Target sequence: MSEIFKHKRIEDYLIAIYSLMKISSDGWVNNSSLAEFLGVSKSTTTEAVQRLNNIGLCNYVPYRGVKLTIEGENLAFKYILKREILECLYNYLLKFNIDEKVISEICSIEHYIDDKSVFRICKVLNIPSQCPHGNPLPCNNICLNGGKCPLEV

Starting binder sequence: MPDDVPLTPAERARLDRIERAYEPFARTGDPEAAARFLRVLGLPTGPSSAFGITLDYKLAVFKIRQAARRRAAR

A model of the two together, with the target as the first chain:
Amino acid sequence: MSEIFKHKRIEDYLIAIYSLMKISSDGWVNNSSLAEFLGVSKSTTTEAVQRLNNIGLCNYVPYRGVKLTIEGENLAFKYILKREILECLYNYLLKFNIDEKVISEICSIEHYIDDKSVFRICKVLNIPSQCPHGNPLPCNNICLNGGKCPLEV
Amino acid sequence: MPDDVPLTPAERARLDRIERAYEPFARTGDPEAAARFLRVLGLPTGPSSAFGITLDYKLAVFKIRQAARRRAAR
């Protein structure tokens, strides 16, 4: 798993595709654009996209590009949420300004930390009222309206 | 990276302005630096996550580079 995504993790690919889809006119992201956005080679990108396609997280059409499946979008959303909650932990509880070094550390922690652990962090911090920089988390409406959190097991 | 395409003076100026505004935030994580950066992008300066600001930066740089390559390919 980790070797095929050397220098970038599955989370980074999903979040990148998710972000680039939003600015694409037809929702498809070509591999050269994805490689450039991530700062990795085209061959590394193609290998990662093929793997994501094989496990059902994206649809990959050679020379057309890649688009996330519903499952891929849901997983990308979950990874974004985990990163934002960890950012709140670092800023609100640990009192770090969130510079690029801290962002890199958070992205690494996100890869290894269990969803249940992040969910508990969220509850302890009373997060929607405590986001760093005051930005609402992606799930604020779900949590505030009593919906089921994507991180709740 | 894709082959570097020479930027026009306008493209270079835009990229330089974005990079100069981003660097203080990347270095410090300072909320005021974040707000200044978002103003350079023409984005709302309300509360934003550092993760989101980093993505905004990467998207802004990507758009400039993509536009330059499309121009050069024509």
């Amino acid at each position: 798993m980790s070797e095929i995504f050397k220098h970038k993790r599955i989370e980074d690919y999903l979040i990148a595709i998710y972000s680039l889809m939003k600015i694409s006119s037809d929702g498809w992201v070509n591999n050269s654009s994805l490689a450039e956005f991530l700062g990795v080679s085209k061959s590394t990108t193609t290998e990662a996209v093929q793997r994501l396609n094989n496990i059902g997280l994206c649809n990959y059409v050679p020379y057309r590009g890649v688009k996330l499946t519903i499952e891929g979008e849901n997983l990308a959303f979950k990874y974004i949420l985990k990163r934002e909650i960890l950012e709140c932990l670092y800023n609100y509880l640990l009192k770090f300004n969130i510079d690029e070094k801290v962002i890199s550390e958070i992205c690494s922690i996100e890869h290894y930390i269990d969803d249940k652990s992040v969910f508990r962090i969220c509850k302890v911090l009373n997060i929607p009222s405590q986001c760093p920089h005051g930005n609402p988390l992606p799930c604020n409406n779900i949590c505030l309206n009593g919906g089921k959190c994507p991180l709740e097991v | 990276m894709p082959d570097d395409v020479p930027l026009t003076p306008a493209e270079r100026a835009r990229l330089d302005r974005i990079e100069r505004a981003y660097e203080p935030f990347a270095r410090t994580g300072d909320p005021e630096a974040a707000a200044r950066f978002l103003r350079v992008l023409g984005l709302p300066t309300g509360p934003s996550s550092a993760f989101g600001i980093t993505l905004d930066y990467k998207l802004a740089v990507f758009k400039i580079r993509q536009a330059a390559r499309r121009r050069a390919a024509r």

The target was a manganese transport regulator from a Candidatus Bathyarchaeota archaeon, possibly a single domain of it, and the binder was a 74-residue minibinder. All complexes described here were modeled, and all binding outcomes were predicted from them rather than measured.

At the start, the binder's third helix laid K58, L59, F62 and K63 across a largely hydrophobic patch formed by target L20, I23 and F37, while its R69 made a salt bridge with target E36. The other end of the site was acidic. There, binder S49 hydrogen-bonded to target E84, the backbone of A50 and F51 to target E87, and the backbone of A26, in the first helix, to that of target E100.

With R27N/S48A/L59N, the first candidate was predicted to engage the target about as well as the starting design, which remained the current lead. Binder positions 27 and 48 only grazed the target before and after. N59 traded leucine's packing on target F37 for a hydrogen bond to target S19 and contact with I23, suggesting room for a polar group at this edge of the patch.

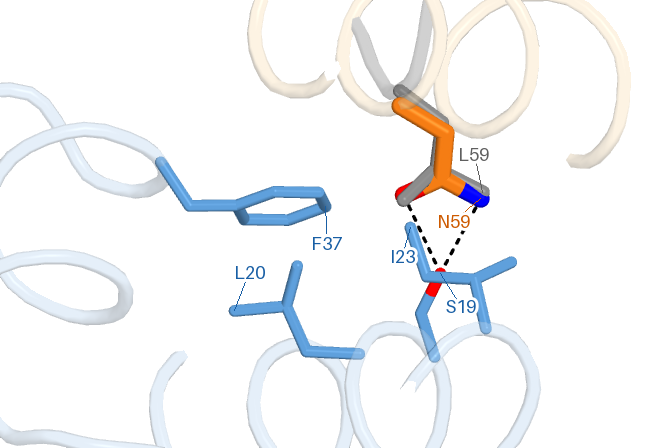
L59N near target S19, L20, I23 and F37, with the old side chain in gray, the new one in orange and target residues in blue. The close-ups each come from a single predicted structure, whose polar contacts are dashed; the text goes by what most predictions agree on, which may be fewer bonds.

Given A26L/L59V/K63L, the binder was expected to bind far worse. No reliable pose emerged, so new contacts could not be read. Leucine may have crowded the close backbone pairing of binder A26 with target E100, but the changes on the hydrophobic patch could also have contributed.

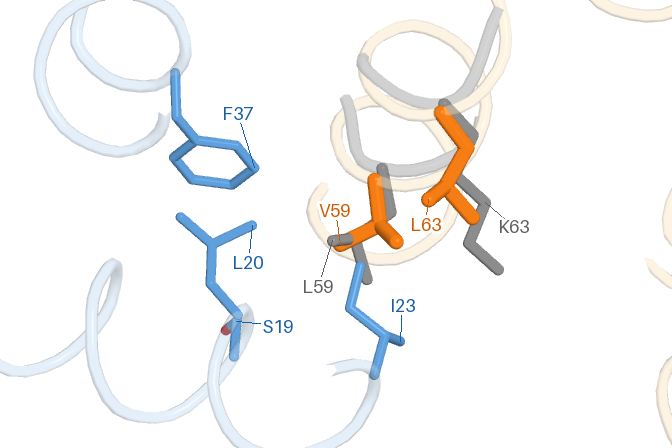
L59V and K63L beside target S19, L20, I23 and F37.

Upon F51Y/T54D/K63R, the complex was predicted to form far less readily, and its arrangement was uncertain. Binder F51 had rested on target R83, and T54 had brushed I103. A new hydroxyl or carboxylate may have been costly so near hydrophobic and acidic groups, though neither was tested alone.

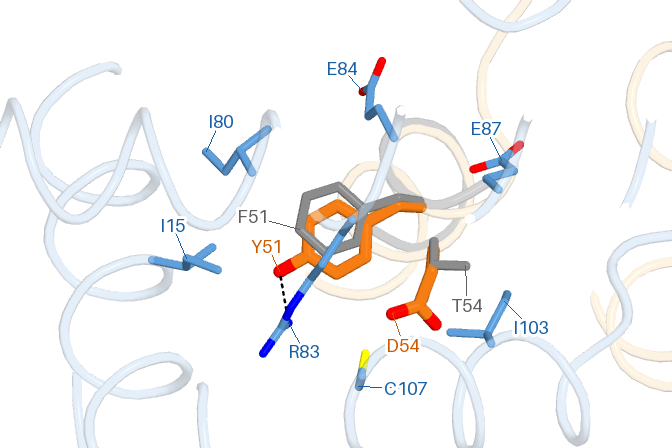
F51Y and T54D among target I15, R83, E84, E87 and I103.

When A50G/T54Q was applied, predicted binding went up. Binder G50 gave up packing on target I98 and I103 but kept the backbone hydrogen bond to E87. The longer, neutral Q54 packed on target I103 and hydrogen-bonded to E100, while binder Y22 and F25 gained contacts with the same region. The pair may have let both helices settle closer, and this candidate became the current lead.

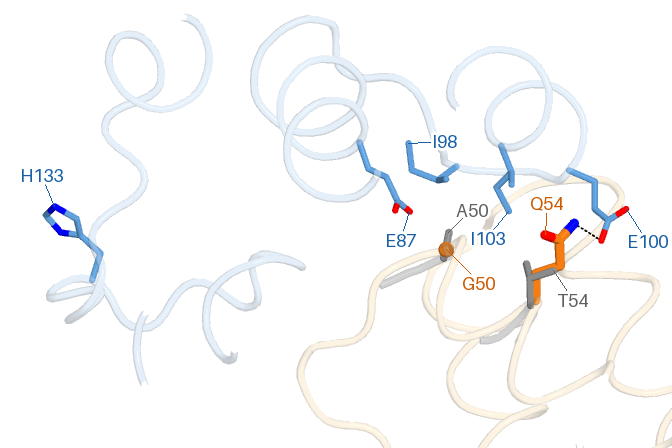
A50G and T54Q with target E87, I98, E100 and I103.

Once T28L/K58W was made, modeled recognition deteriorated sharply, leaving no dependable pose. The backbone of binder T28 had hydrogen-bonded to target N97, and K58 had lain against target F37. A rigid indole may not have fitted where the flexible lysine did, although T28L could equally have been responsible.

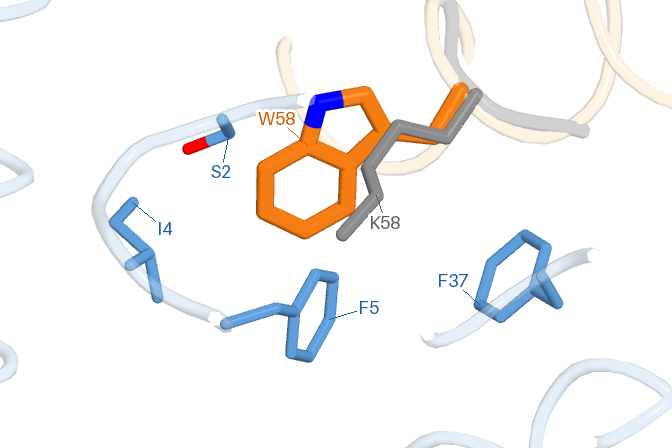
K58W near target S2, I4, F5 and F37.

With S49K/F51N/K63A, engagement was predicted to be severely impaired, and the binder could not be placed with confidence. The changes removed the serine that bonded to target E84, the ring that packed on target I15, R83 and C107, and the lysine that covered I23. Any of these losses could have mattered.

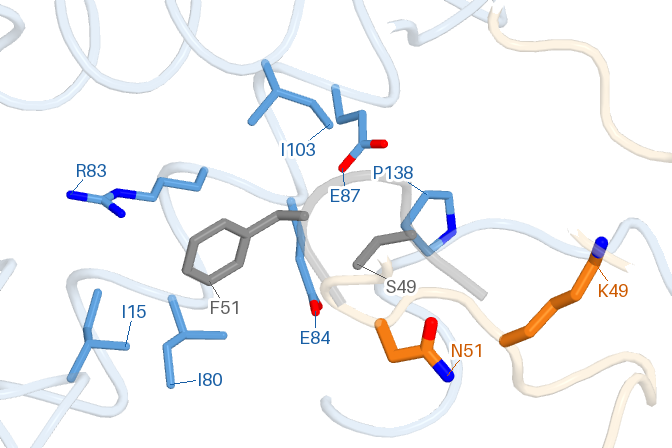
F51N and S49K laid onto the earlier design's pose, near target I15, R83, E84 and E87.

Given S48R/G52V/Q66R, the binder was expected to bind better. Binder R48 and V52 made only glancing contact with target P136 and E84. Q66 had scarcely reached target S33, whereas R66 hydrogen-bonded to the backbone of target I23. Arginine's reach toward a backbone carbonyl was the most visible explanation, though it was not isolated. All three changes entered the current lead.

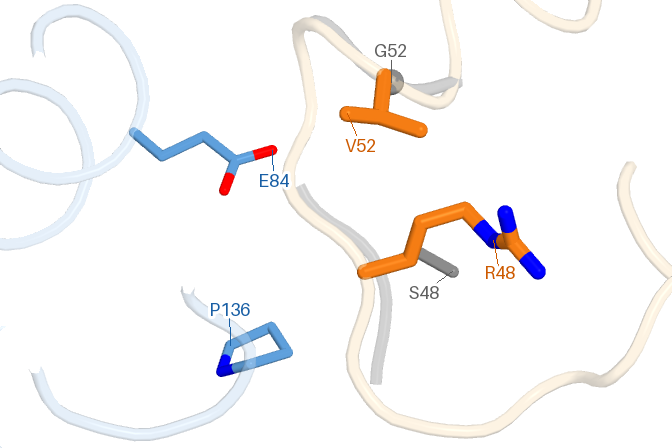
S48R and G52V beside target E84 and P136.

Upon D4H/L59A/R66L, the complex was predicted to form much less readily. Binder A59 lost target I23 and hardly reached F37, and L66 could not supply arginine's hydrogen bond. H4 removed a negative charge near target E36, but any relief was apparently outweighed.

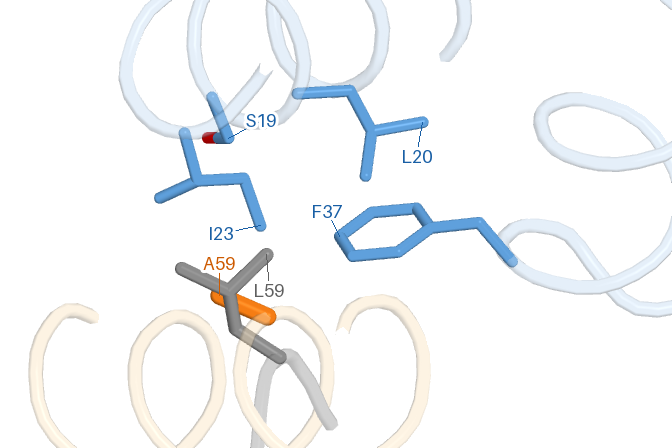
L59A facing target S19, L20, I23 and F37.

When R27I/F51M/K63Q was applied, predicted binding went down. Binder I27 stayed marginal, and Q63 still packed on target I23. M51 kept the backbone bond to target E87 and touched I80 and R83, but lost I15 and C107, while binder F25 and L55 also lost packing. Similar losses need not always be costly, so the contacts did not single out a cause.

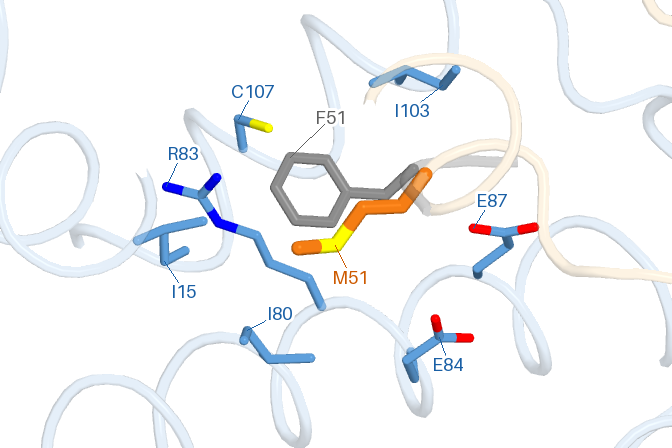
F51M among target I15, I80, R83, E87 and C107.

Once A26R/D30S/R66L was made, modeled recognition deteriorated. Binder R26 added a salt bridge to target E100, and position 30 remained peripheral. However, binder Y22 lost target E100, T28 lost N97, and the bond from position 66 disappeared again. The new charge pair seemingly did not repay those losses.

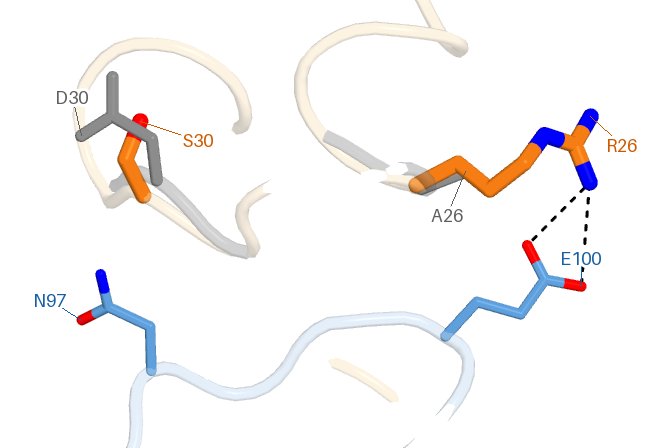
A26R and D30S beside target N97 and E100.

With M1F/R69L, engagement was predicted to be impaired. The binder's first residue shifted from target E36 to S32, and L69 lost touch with the target. Removing the salt bridge to E36 was the likelier cause, since leucine offers a carboxylate neither charge nor a hydrogen bond.

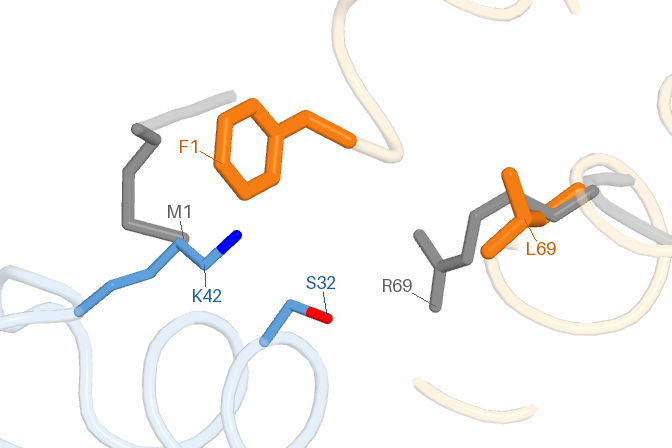
M1F and R69L with target S32 and K42, the old binder laid onto the new pose.

Given Y22H/S49R, the binder was expected to bind worse. The shorter binder H22 no longer reached target E100. R49 spread over target E84, E87 and C88 and bonded to the backbone of N135, but serine's hydrogen bond to E84 was gone, as was that of binder Q54 to E100. Broader contact apparently could not replace these well-placed bonds.

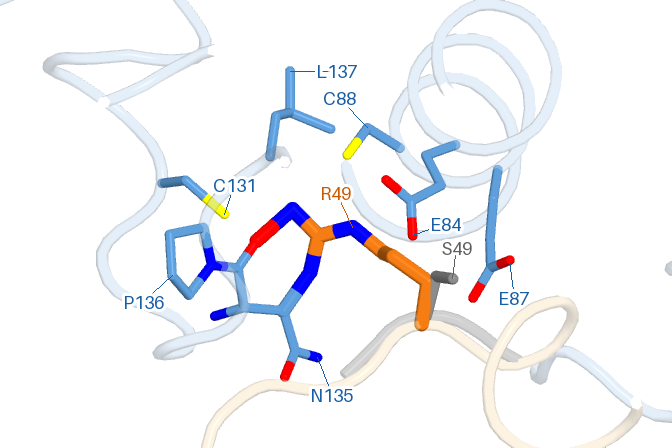
S49R among target E84, E87, C88 and N135.

Upon A26E/R48L/K58M, the complex was predicted to form far less readily, with no trustworthy pose. Binder E26 would have put a carboxylate beside target E100, while the other changes removed positive charges from a binder facing an acidic site. Repulsion was plausible but unconfirmed.

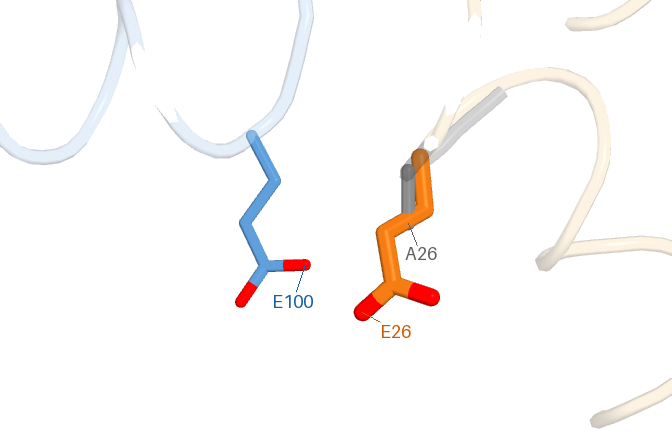
A26E next to target E100.

When D30E/L59E/F62Y was applied, predicted binding went down. Binder E30 still only skimmed target N97. E59 kept its contacts with target I23 and F37, but brought a charge against them, and Y62 lost phenylalanine's packing on target E36 and F37. Either change may have made the hydrophobic patch harder to bury.

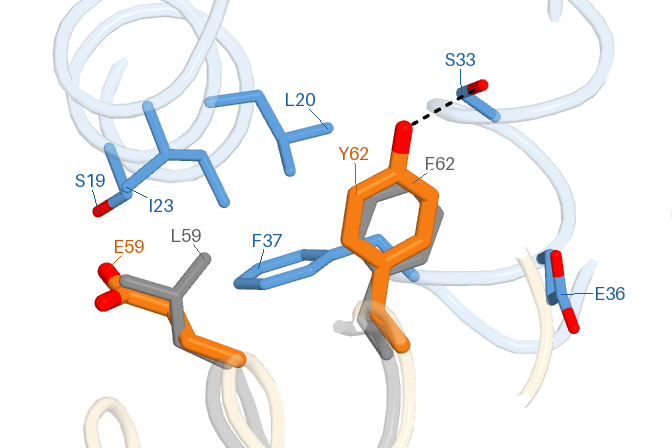
F62Y and L59E over target L20, I23, S33, E36 and F37.

Once M1A/P2E was made, modeled recognition continued essentially unaltered, and the current lead stayed. Binder A1 lost contact with target E36, E2 brushed target K42, and the binder loop at positions 47 and 48 picked up target H133. The N-terminus seemed to contribute little.

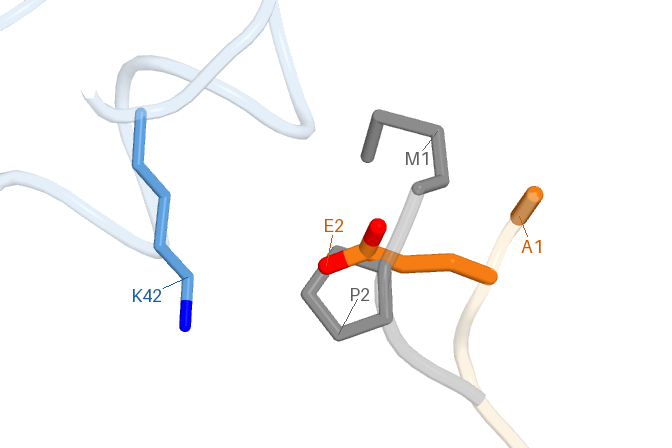
M1A and P2E near target K42, the old binder laid onto the new pose.

With F51L/L59F, engagement was predicted to be preserved, and the candidate was not carried forward. Binder L51 kept the backbone bond to target E87 and packed on R83 and E84, but lost I15 and C107. F59 added target S19 to I23 and F37. Both changes may have been tolerated, or one may have offset the other.

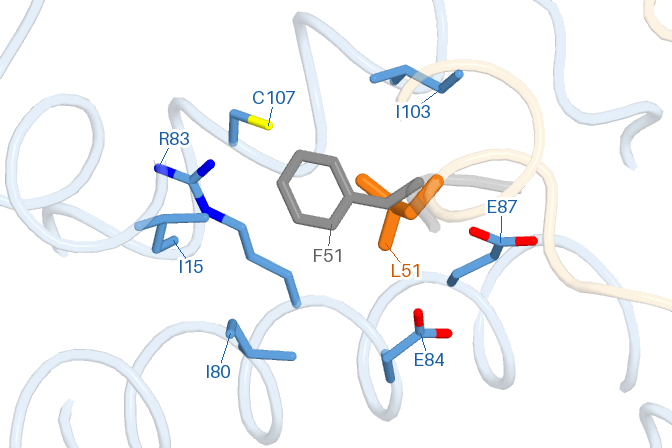
F51L among target I15, R83, E84, E87 and C107.

Given M1S/E19N/P47G, the binder was expected to bind better, and this candidate became the current lead. Binder S1 and N19 made no lasting contact, and G47 replaced proline's packing on target P136 with light touches along G134 to P136. The contacts did not explain the gain, although a freer loop or one less negative charge might have helped.

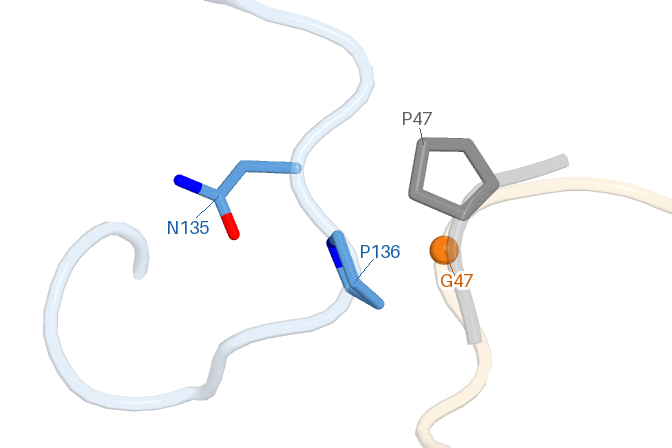
P47G beside target N135 and P136.

Upon V5T/D30E, the complex was predicted to form about as readily, so the current lead was kept. Binder position 5 stayed off the target and E30 remained at the fringe of target N97, while binder L55 gained contact with target F37. This suggested that D30E had contributed little to the earlier decline with L59E/F62Y.

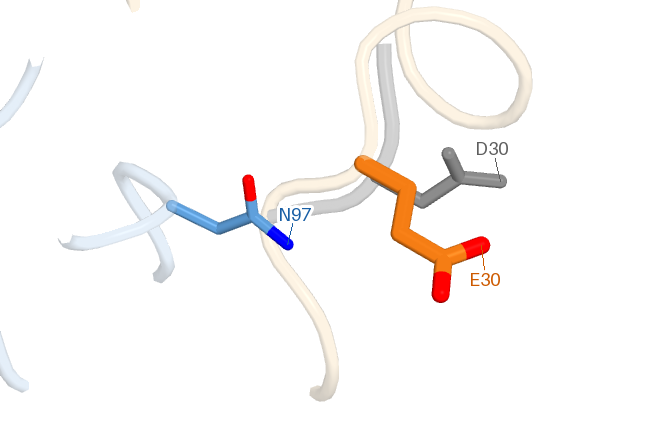
D30E near target N97.

The best design overall therefore carried M1S/E19N/P47G/S48R/A50G/G52V/T54Q/Q66R. It was predicted to bind far better than the starting design, with a confidently modeled interface.

Final binder sequence: SPDDVPLTPAERARLDRINRAYEPFARTGDPEAAARFLRVLGLPTGGRSGFVIQLDYKLAVFKIRRAARRRAAR

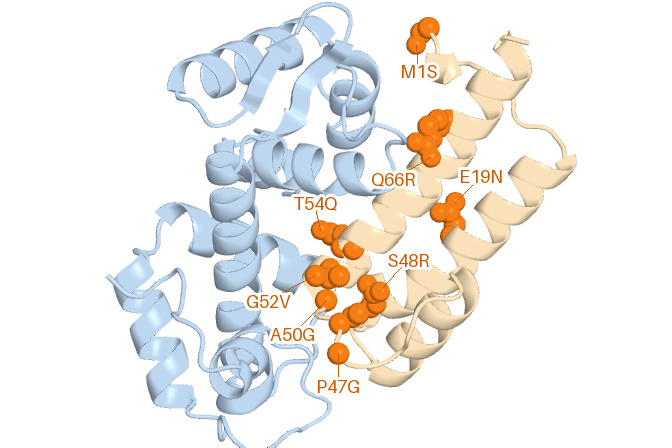
The final complex, with the target in pale blue, the binder in pale orange and the side chains that differ from the start as orange spheres.

For this target, the predictions favored hydrophobic coverage held in place by polar bonds. Binder F62 covered target L20, I23 and F37, flanked by the long side chains of K58 and K63 and by position 59, where leucine, phenylalanine and even asparagine appeared in designs that held their ground. Arginines at binder positions 66 and 69 reached the backbone of target I23 and the carboxylate of E36. At the acidic end, the favored arrangement used small residues at binder positions 26, 49 and 50 against target E100, E84 and E87. Phenylalanine at position 51 packed among target I15, R83, I103 and C107, with leucine a possible substitute. Binder F25 and a neutral Q54 covered target I103, although the glutamine's bond to E100 was not evident in the final model.

The predictions disfavored candidates that enlarged binder positions 26 or 49, put acids at 26, 54 or 59, shortened 59 to alanine or valine, made the side chains at 51 or 62 more polar, or replaced K58 or the arginines at 66 and 69 with nonpolar residues. Because every change came with others, these were tendencies rather than isolated effects.